Designing a minibinder against a plasmid stabilization system protein

The target is a plasmid stabilization system protein from Hyphomicrobiales, possibly a single domain of it.

Target sequence: MAVIFAPAAAQDVEEISDYIHAENPAAGRRFIAALRERCSRIADVPHGGVPRPTLWPGLRSFAFHRYVIFYTTDGDEVRVERVLHGARDTQWLLNSTPPCLVGLEHS

The binder is an 87-residue miniprotein with this starting sequence: MSKKEKRNRRRVRDLKTDVQEVQETLEYALKFIKSKKQKKLAKETEKLIKEFKKLVKKYGKNPTDEQIEELDEAYDKITEAFFKLVQ

Here is the predicted structure of the unmutated complex.
């Protein structure tokens, strides 16, 4: 199954990588490799993450180290929507409007 | 409440939320775990989660900086065990 990163998720990963690299560049590189491998494992078992339907329809979460990977799947691909710093970044989760609801609200 | 007390209360709340996320991820991952080694790591992770929850209850709502550090270390152990399980 294919894995793609939404623009916001790619930004999240870049910010996490920069934070870790500031302390230890090698640790930053290892984290990115481990994160990409975890996302590949999610694609192997896409229904293994926790359903978060009250947040966004079809959204699932998977804890990874000190972060949470949020993703959707349509059976053909896994789309990583965000990679957040747990509860510190829950403002996105609490204040976000799912894409389908945003389409209805704005259409 | 002082700035320090507000920070520590927020940290406890955040740690509880983060541990709950690991616990829920573990619950769903168990549906797909087949090996004896993975099941053993899952049980160890559950034990570490239980120990974390006991510390939170013991320390209450206004833990000291040292107690926050102990909670952080307990959370690190949980994430390390869970990472070995799911990698």
């Amino acid at each position: 199954m294919a894995v793609i990163f939404a623009p916001a998720a790619a930004q999240d990963v870049e910010e996490i990588s920069d934070y870790i690299h500031a302390e230890n560049p090698a640790a930053g590189r290892r984290f990115i490799a481990a994160l990409r491998e975890r996302c590949s494992r999610i694609a192997d078992v896409p229904h293994g993450g926790v359903p978060r339907p009250t947040l966004w329809p079809g959204l699932r979460s998977f804890a990874f180290h000190r972060y949470v990977i949020f993703y959707t799947t349509d059976g053909d691909e896994v789309r990583v929507e965000r990679v957040l710093h747990g509860a510190r970044d829950t403002q996105w989760l609490l204040n976000s409007t799912p894409p389908c609801l945003v389409g209805l609200e704005h259409s | 409440m002082s700035k320090k007390e507000k920070r520590n209360r927020r940290r406890v709340r955040d740690l509880k939320t983060d541990v709950q996320e690991v616990q829920e991820t573990l619950e769903y991952a168990l549906k797909f775990i087949k090996s004896k080694k993975q099941k053993k790591l899952a049980k160890e992770t559950e034990k570490l989660i239980k120990e974390f929850k006991k510390l939170v209850k013991k320390y209450g709502k206004n833990p000291t900086d040292e107690q926050i550090e102990e909670l952080d270390e307990a959370y690190d152990k949980i994430t390390e065990a869970f990472f070995k399980l799911v990698q």

The site on the target spans helix residues Arg38 and Arg41, a loop stretch from Val45 to Arg52, the strands and turn from Ser61 to Val68, and His85 to Ala87. The binder faces it with helices 1 and 3.

No binder here has been made or tested, and all structures and outcomes are computed predictions. Each trial makes substitutions in the parent, the best design so far, and is compared with it.

Trial 1. What do Y28R, Y75V and V86A do together?

Result: The variant ranks worse. In the parent, Tyr28 lies against target Gly49, Val50 and Pro51, Tyr75 against target Arg66, and Val86 against target Arg38 and Phe62. Losing two rings and trimming the valine probably costs contact surface, but the variant cannot be placed reliably, and no one substitution can be blamed. The starting design remains the parent.

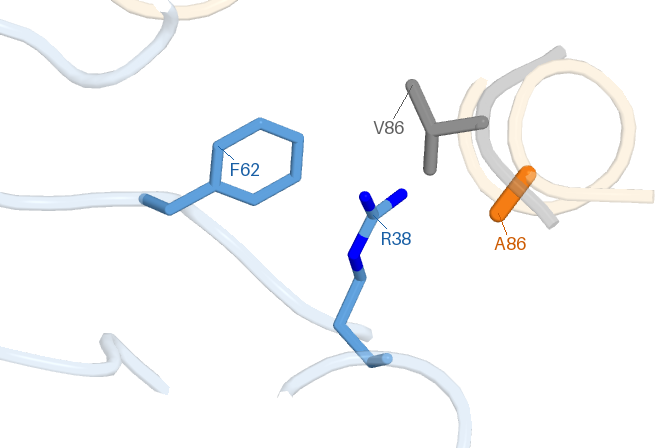
V86A near target Arg38 and Phe62, overlaid on the parent's pose, with the old side chain gray, the new one orange and target residues blue. Each close-up shows one of several predicted models, with close polar atoms joined by dashes; the discussion ignores those that don't recur across predictions.

Trial 2. How does T25Q fare in helix 1?

Result: Predicted affinity decreases, and the parent stays. Binder Thr25 sits against target Phe62 and Ala63 and hydrogen-bonds to the Ala63 backbone. Glutamine may be too long for so close an approach, though its pose is uncertain.

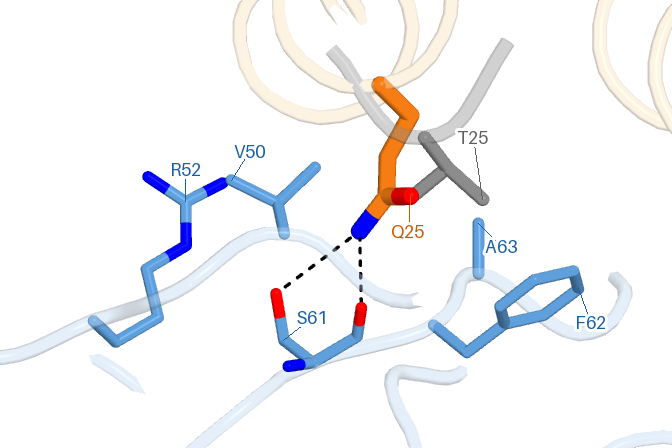
T25Q with target Val50, Arg52, Ser61, Phe62 and Ala63.

Trial 3. What about T25V at the same position?

Result: It ranks far lower and is dropped. Valine has nearly the shape of threonine but no hydroxyl. The model offers no dependable pose, yet the comparison suggests that the hydrogen bond to target Ala63 matters.

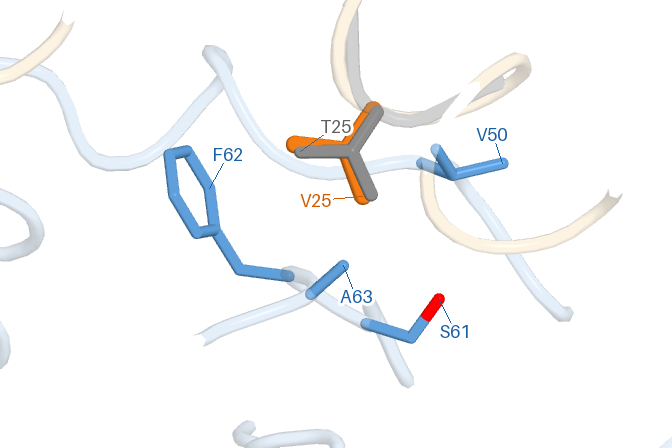
T25V on the parent's pose, with target Val50, Ser61, Phe62 and Ala63.

Trial 4. What is the effect of D14W?

Result: This variant is expected to be a weaker binder and is not kept. Binder Asp14 rests against target Ala87. A bulky indole may fit poorly beside that loop, although the new contacts are unclear.

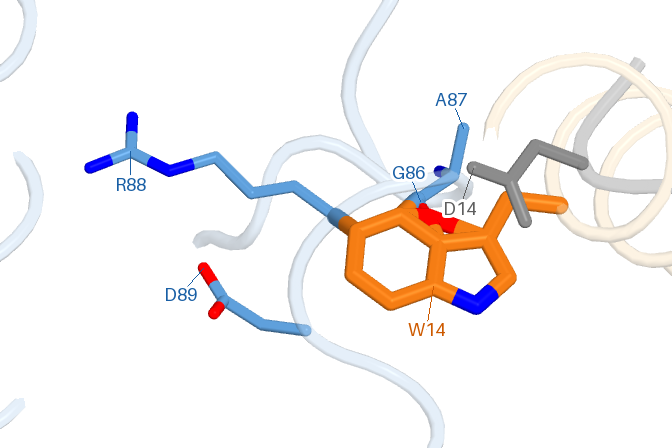
D14W with target Gly86, Ala87, Arg88 and Asp89.

Trial 5. Does V86Q, at the end of helix 3, change the ranking?

Result: It ranks about the same, so the parent stays. Binder residue 86 keeps its backbone hydrogen bond to target Arg38. Glutamine gives up valine's packing with target Arg38 and Phe62, but touches Phe64 and hydrogen-bonds to the Ala63 backbone, while binder Tyr28 gains target Gly48. Gains and losses appear to cancel.

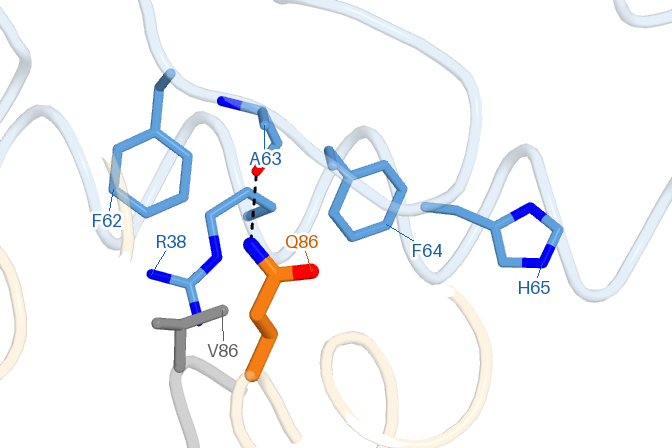
V86Q with target Arg38, Phe62, Ala63, Phe64 and His65.

Trial 6. What comes of F32Y in helix 1?

Result: Predicted affinity increases, and this becomes the parent. Binder Phe32 touches target Val45, His47 and Gly48; tyrosine keeps Val45 and Gly48. A hydroxyl may suit the exposed backbone of this loop, but no new bond appears here to explain the gain.

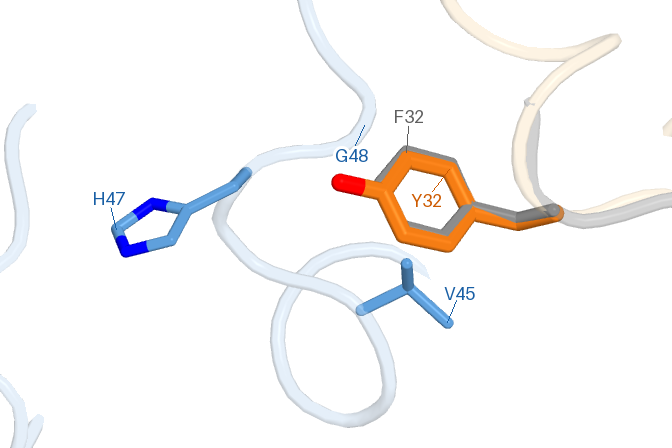
F32Y with target Val45, His47 and Gly48.

Trial 7. How do D18E, Y28A and Y32F perform as a set?

Result: They rank far worse and are discarded. The parent's Asp18 hydrogen-bonds to the backbone of target Ala87, and its tyrosines cover the target loop around Gly48. The variant lengthens the acid, removes the ring at 28 and undoes F32Y. Any of these may contribute, and its position on the target is unresolved.

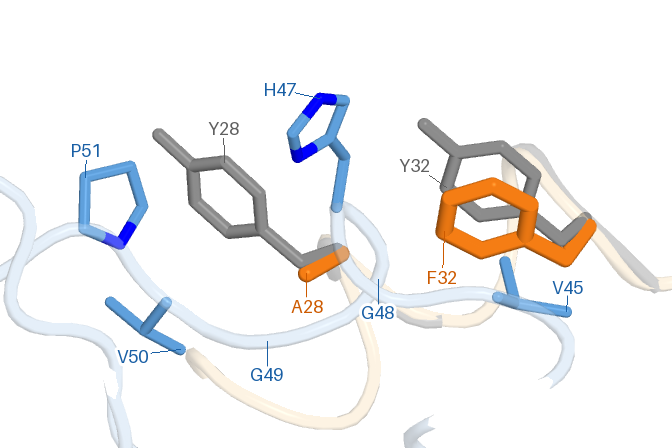
Y28A and Y32F on the parent's pose, with target Val45 and His47 through Pro51.

Trial 8. What does D18K do alone?

Result: Predicted affinity decreases sharply, and the parent stands. No trustworthy pose replaces the one in which binder Asp18 bonds to target Ala87. A long, positive lysine may be unwelcome near target Arg66 and Arg88.

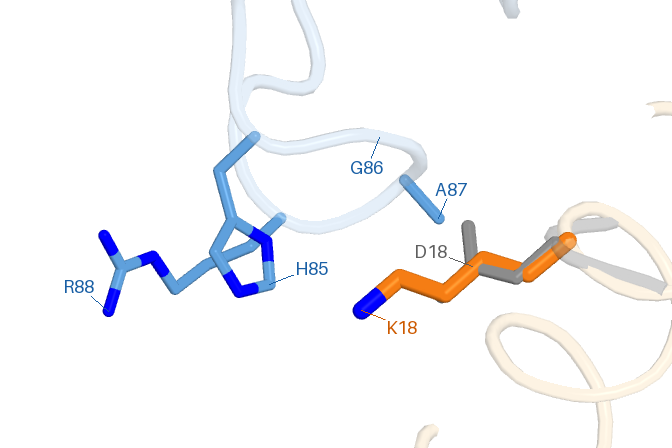
D18K on the parent's pose, with target His85, Gly86, Ala87 and Arg88.

Trial 9. What follows from V22P?

Result: The design ranks far lower and is set aside. Binder Val22 only grazes target Ala63, so little direct contact is at stake. More likely, proline, which lacks a backbone NH, disturbs helix 1. The resulting complex is uncertain.

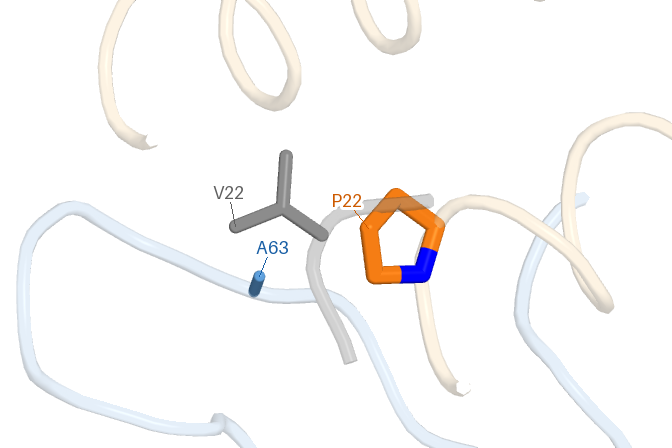
V22P with target Ala63.

Trial 10. How does D76S fare in helix 3?

Result: It is expected to be a much weaker binder and is not kept. Binder Asp76 forms a salt bridge with target Arg66, which a short, neutral serine cannot make. That loss is the likely cause, though the variant has no clear placement.

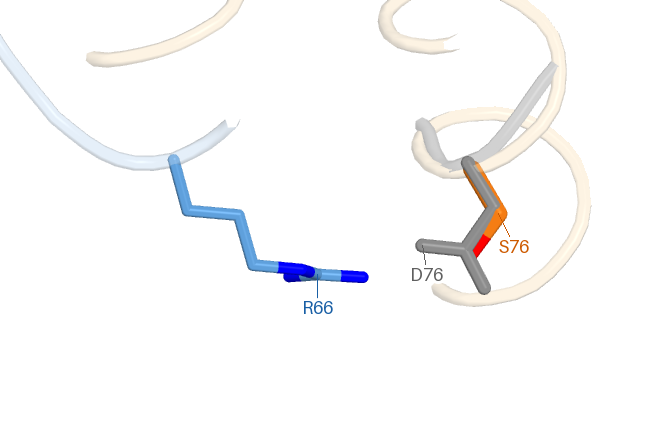
D76S on the parent's pose, with target Arg66.

Trial 11. What happens with Y28L, F83L and V86Y?

Result: The combination ranks far worse, leaving the parent unchanged. The leucines replace rings that touch the target's Gly48 to Pro51 loop and His65, while tyrosine adds bulk beside target Arg38 and Phe62. Lost packing and crowding are both plausible, but the pose is too doubtful to say.

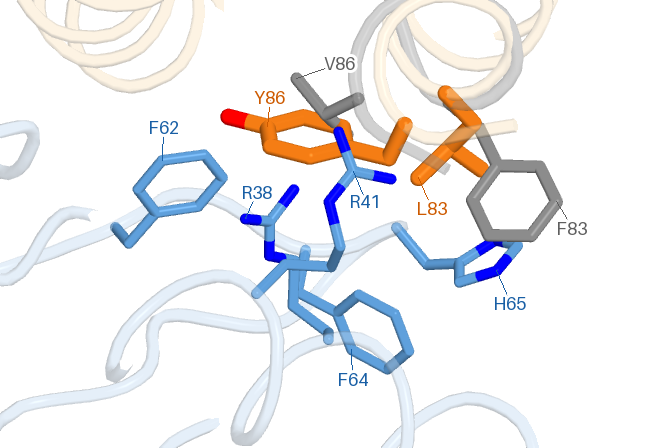
V86Y and F83L on the parent's pose, with target Arg38, Arg41, Phe62, Phe64 and His65.

Trial 12. What do R11H, D76Y and F83W do together?

Result: Predicted affinity decreases, and none is kept. Replacing binder Arg11 should ease repulsion from target Arg66, but D76Y removes the salt bridge to that residue, and F83W enlarges the ring beside target His65. The pose is unreliable; the lost bridge is a suspect, given trial 10.

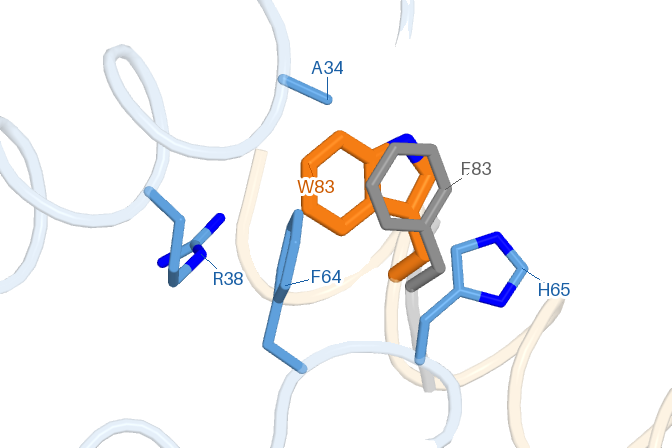
F83W with target Ala34, Arg38, Phe64 and His65.

Trial 13. How does helix 1 respond to D14R, E21F and E24K?

Result: The variant ranks far lower and is dropped. Binder Glu21 and Glu24 both form salt bridges with target Arg52. Removing both, and adding positive charges at 14 and 24, probably suits this arginine-rich site poorly. No convincing pose emerges to separate the effects.

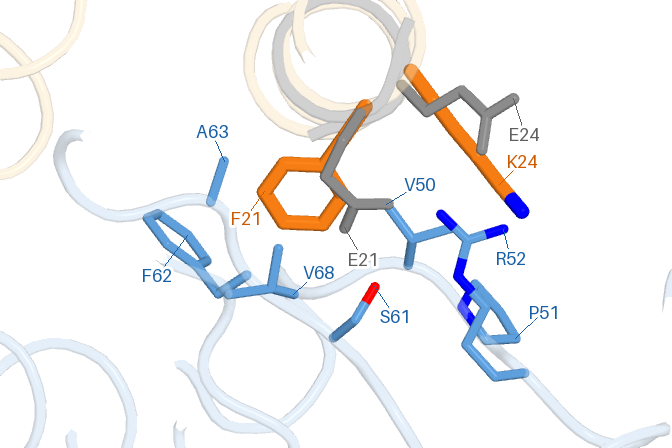
E21F and E24K on the parent's pose, with target Val50 to Arg52, Ser61 to Ala63, and Val68.

Trial 14. What about E21S by itself?

Result: It ranks far worse, so the parent stays. Besides pairing with target Arg52, binder Glu21 hydrogen-bonds to target Ser61 and touches Ala63 and Val68. Serine may be too short to keep these contacts or find replacements, though its placement is in doubt.

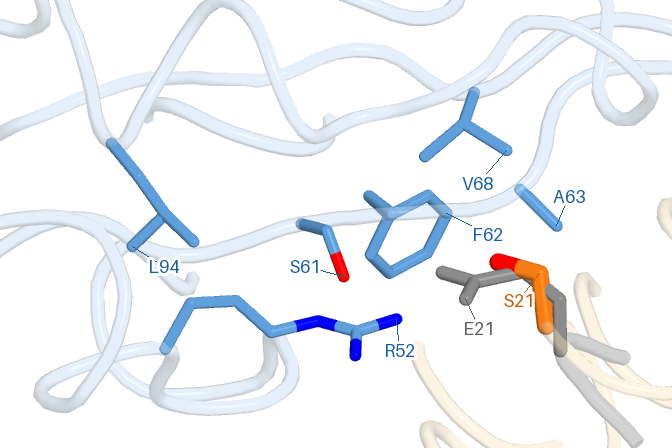
E21S with target Arg52, Ser61, Phe62, Ala63, Val68 and Leu94.

Trial 15. What is the effect of D18H?

Result: Predicted affinity increases greatly, making this the new parent. In place of aspartate's bond to target Ala87, histidine hydrogen-bonds to the backbone of target His65 and nestles against Arg66, Tyr67, Gly86 and Ala87. A compact polar ring seems to fill the space between these loops better. Binder Arg11, Arg13 and Asp14 also gain contacts with target Ala87, Leu94 and Thr90 respectively, while binder Thr17 leaves Ala87.

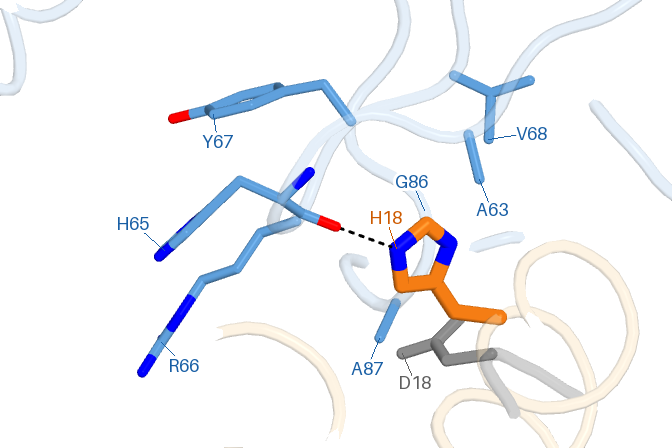
D18H with target Ala63, His65, Arg66, Tyr67, Val68, Gly86 and Ala87.

Trial 16. What does Y28S do?

Result: It ranks lower and is not carried forward. Serine hydrogen-bonds to the backbone of target Gly48 and Gly49, but gives up the ring's packing across Gly49, Val50 and Pro51. Elsewhere, binder Thr17 gains target Leu94, and binder His18 loses target Tyr67. The new bonds apparently do not repay the lost surface.

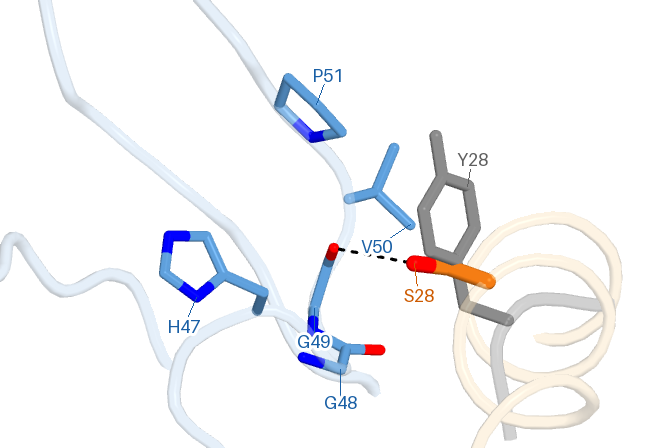
Y28S with target His47 through Pro51.

Trial 17. How do E21N, T25S and T79S fare together?

Result: The variant is expected to be a stronger binder, and all three are kept. Binder Asn21 gives up the bonds to target Arg52 and Ser61, but stays against Val68 and hydrogen-bonds to the Gly86 backbone. Binder Ser25 loses packing but keeps the bond to target Ala63. Where binder Thr79 touched target His65 and Arg66, serine only brushes His65.

The binder also shifts. Its Tyr32 reaches target His47, its Asp72 pairs with target Arg66, and its Tyr75 bonds to the target His65 backbone, while the contacts gained by its Arg11, Arg13 and Asp14 disappear. Smaller side chains may permit this reseating, but the credit belongs to the set.

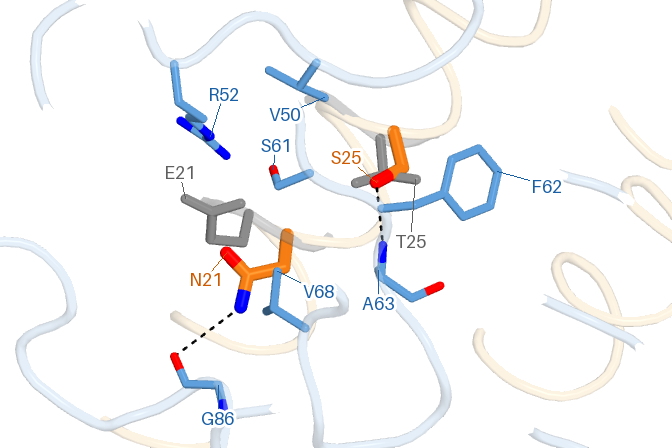
E21N and T25S with target Val50, Arg52, Ser61, Phe62, Ala63, Val68 and Gly86.

The best design overall is that of trial 17, carrying D18H, E21N, T25S, F32Y and T79S. It ranks far better than the start, and its interface is predicted with confidence.

Final sequence: MSKKEKRNRRRVRDLKTHVQNVQESLEYALKYIKSKKQKKLAKETEKLIKEFKKLVKKYGKNPTDEQIEELDEAYDKISEAFFKLVQ

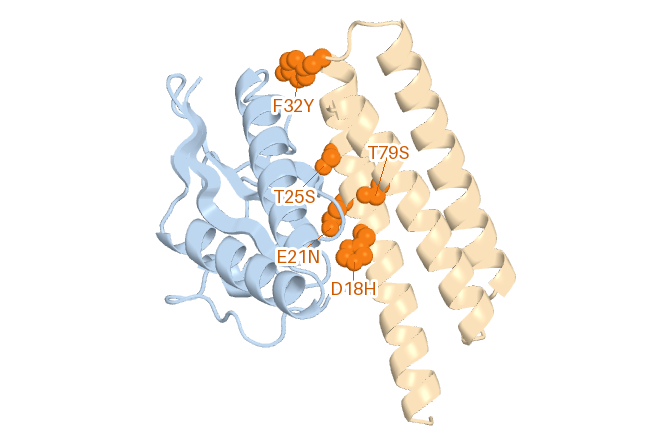
The final complex, with the target pale blue, the binder pale orange and side chains that differ from the start as orange spheres.

What does this target want from a binder? In helix 1, the predictions favor histidine at 18, between target Arg66 and Ala87, and a small hydroxyl side chain at 25 for the backbone of target Ala63. They favor tyrosines at 28 and 32 along the target's Val45 to Pro51 loop. Position 21 seems to need a polar side chain longer than serine: glutamate, or asparagine alongside Ser25 and Ser79.

The favored design meets target arginines with acids, Glu24 at Arg52 and Asp72 and Asp76 at Arg66, although only Asp76 is probed alone. Its Tyr75, Phe82 and Phe83 cover the target from Phe62 to Arg66, and position 86 accepts valine or glutamine beside target Arg38.

The predictions argue against tryptophan at 14, lysine at 18, serine alone at 21, proline at 22, valine or glutamine at 25, and removing the ring at 28 or the acid at 76.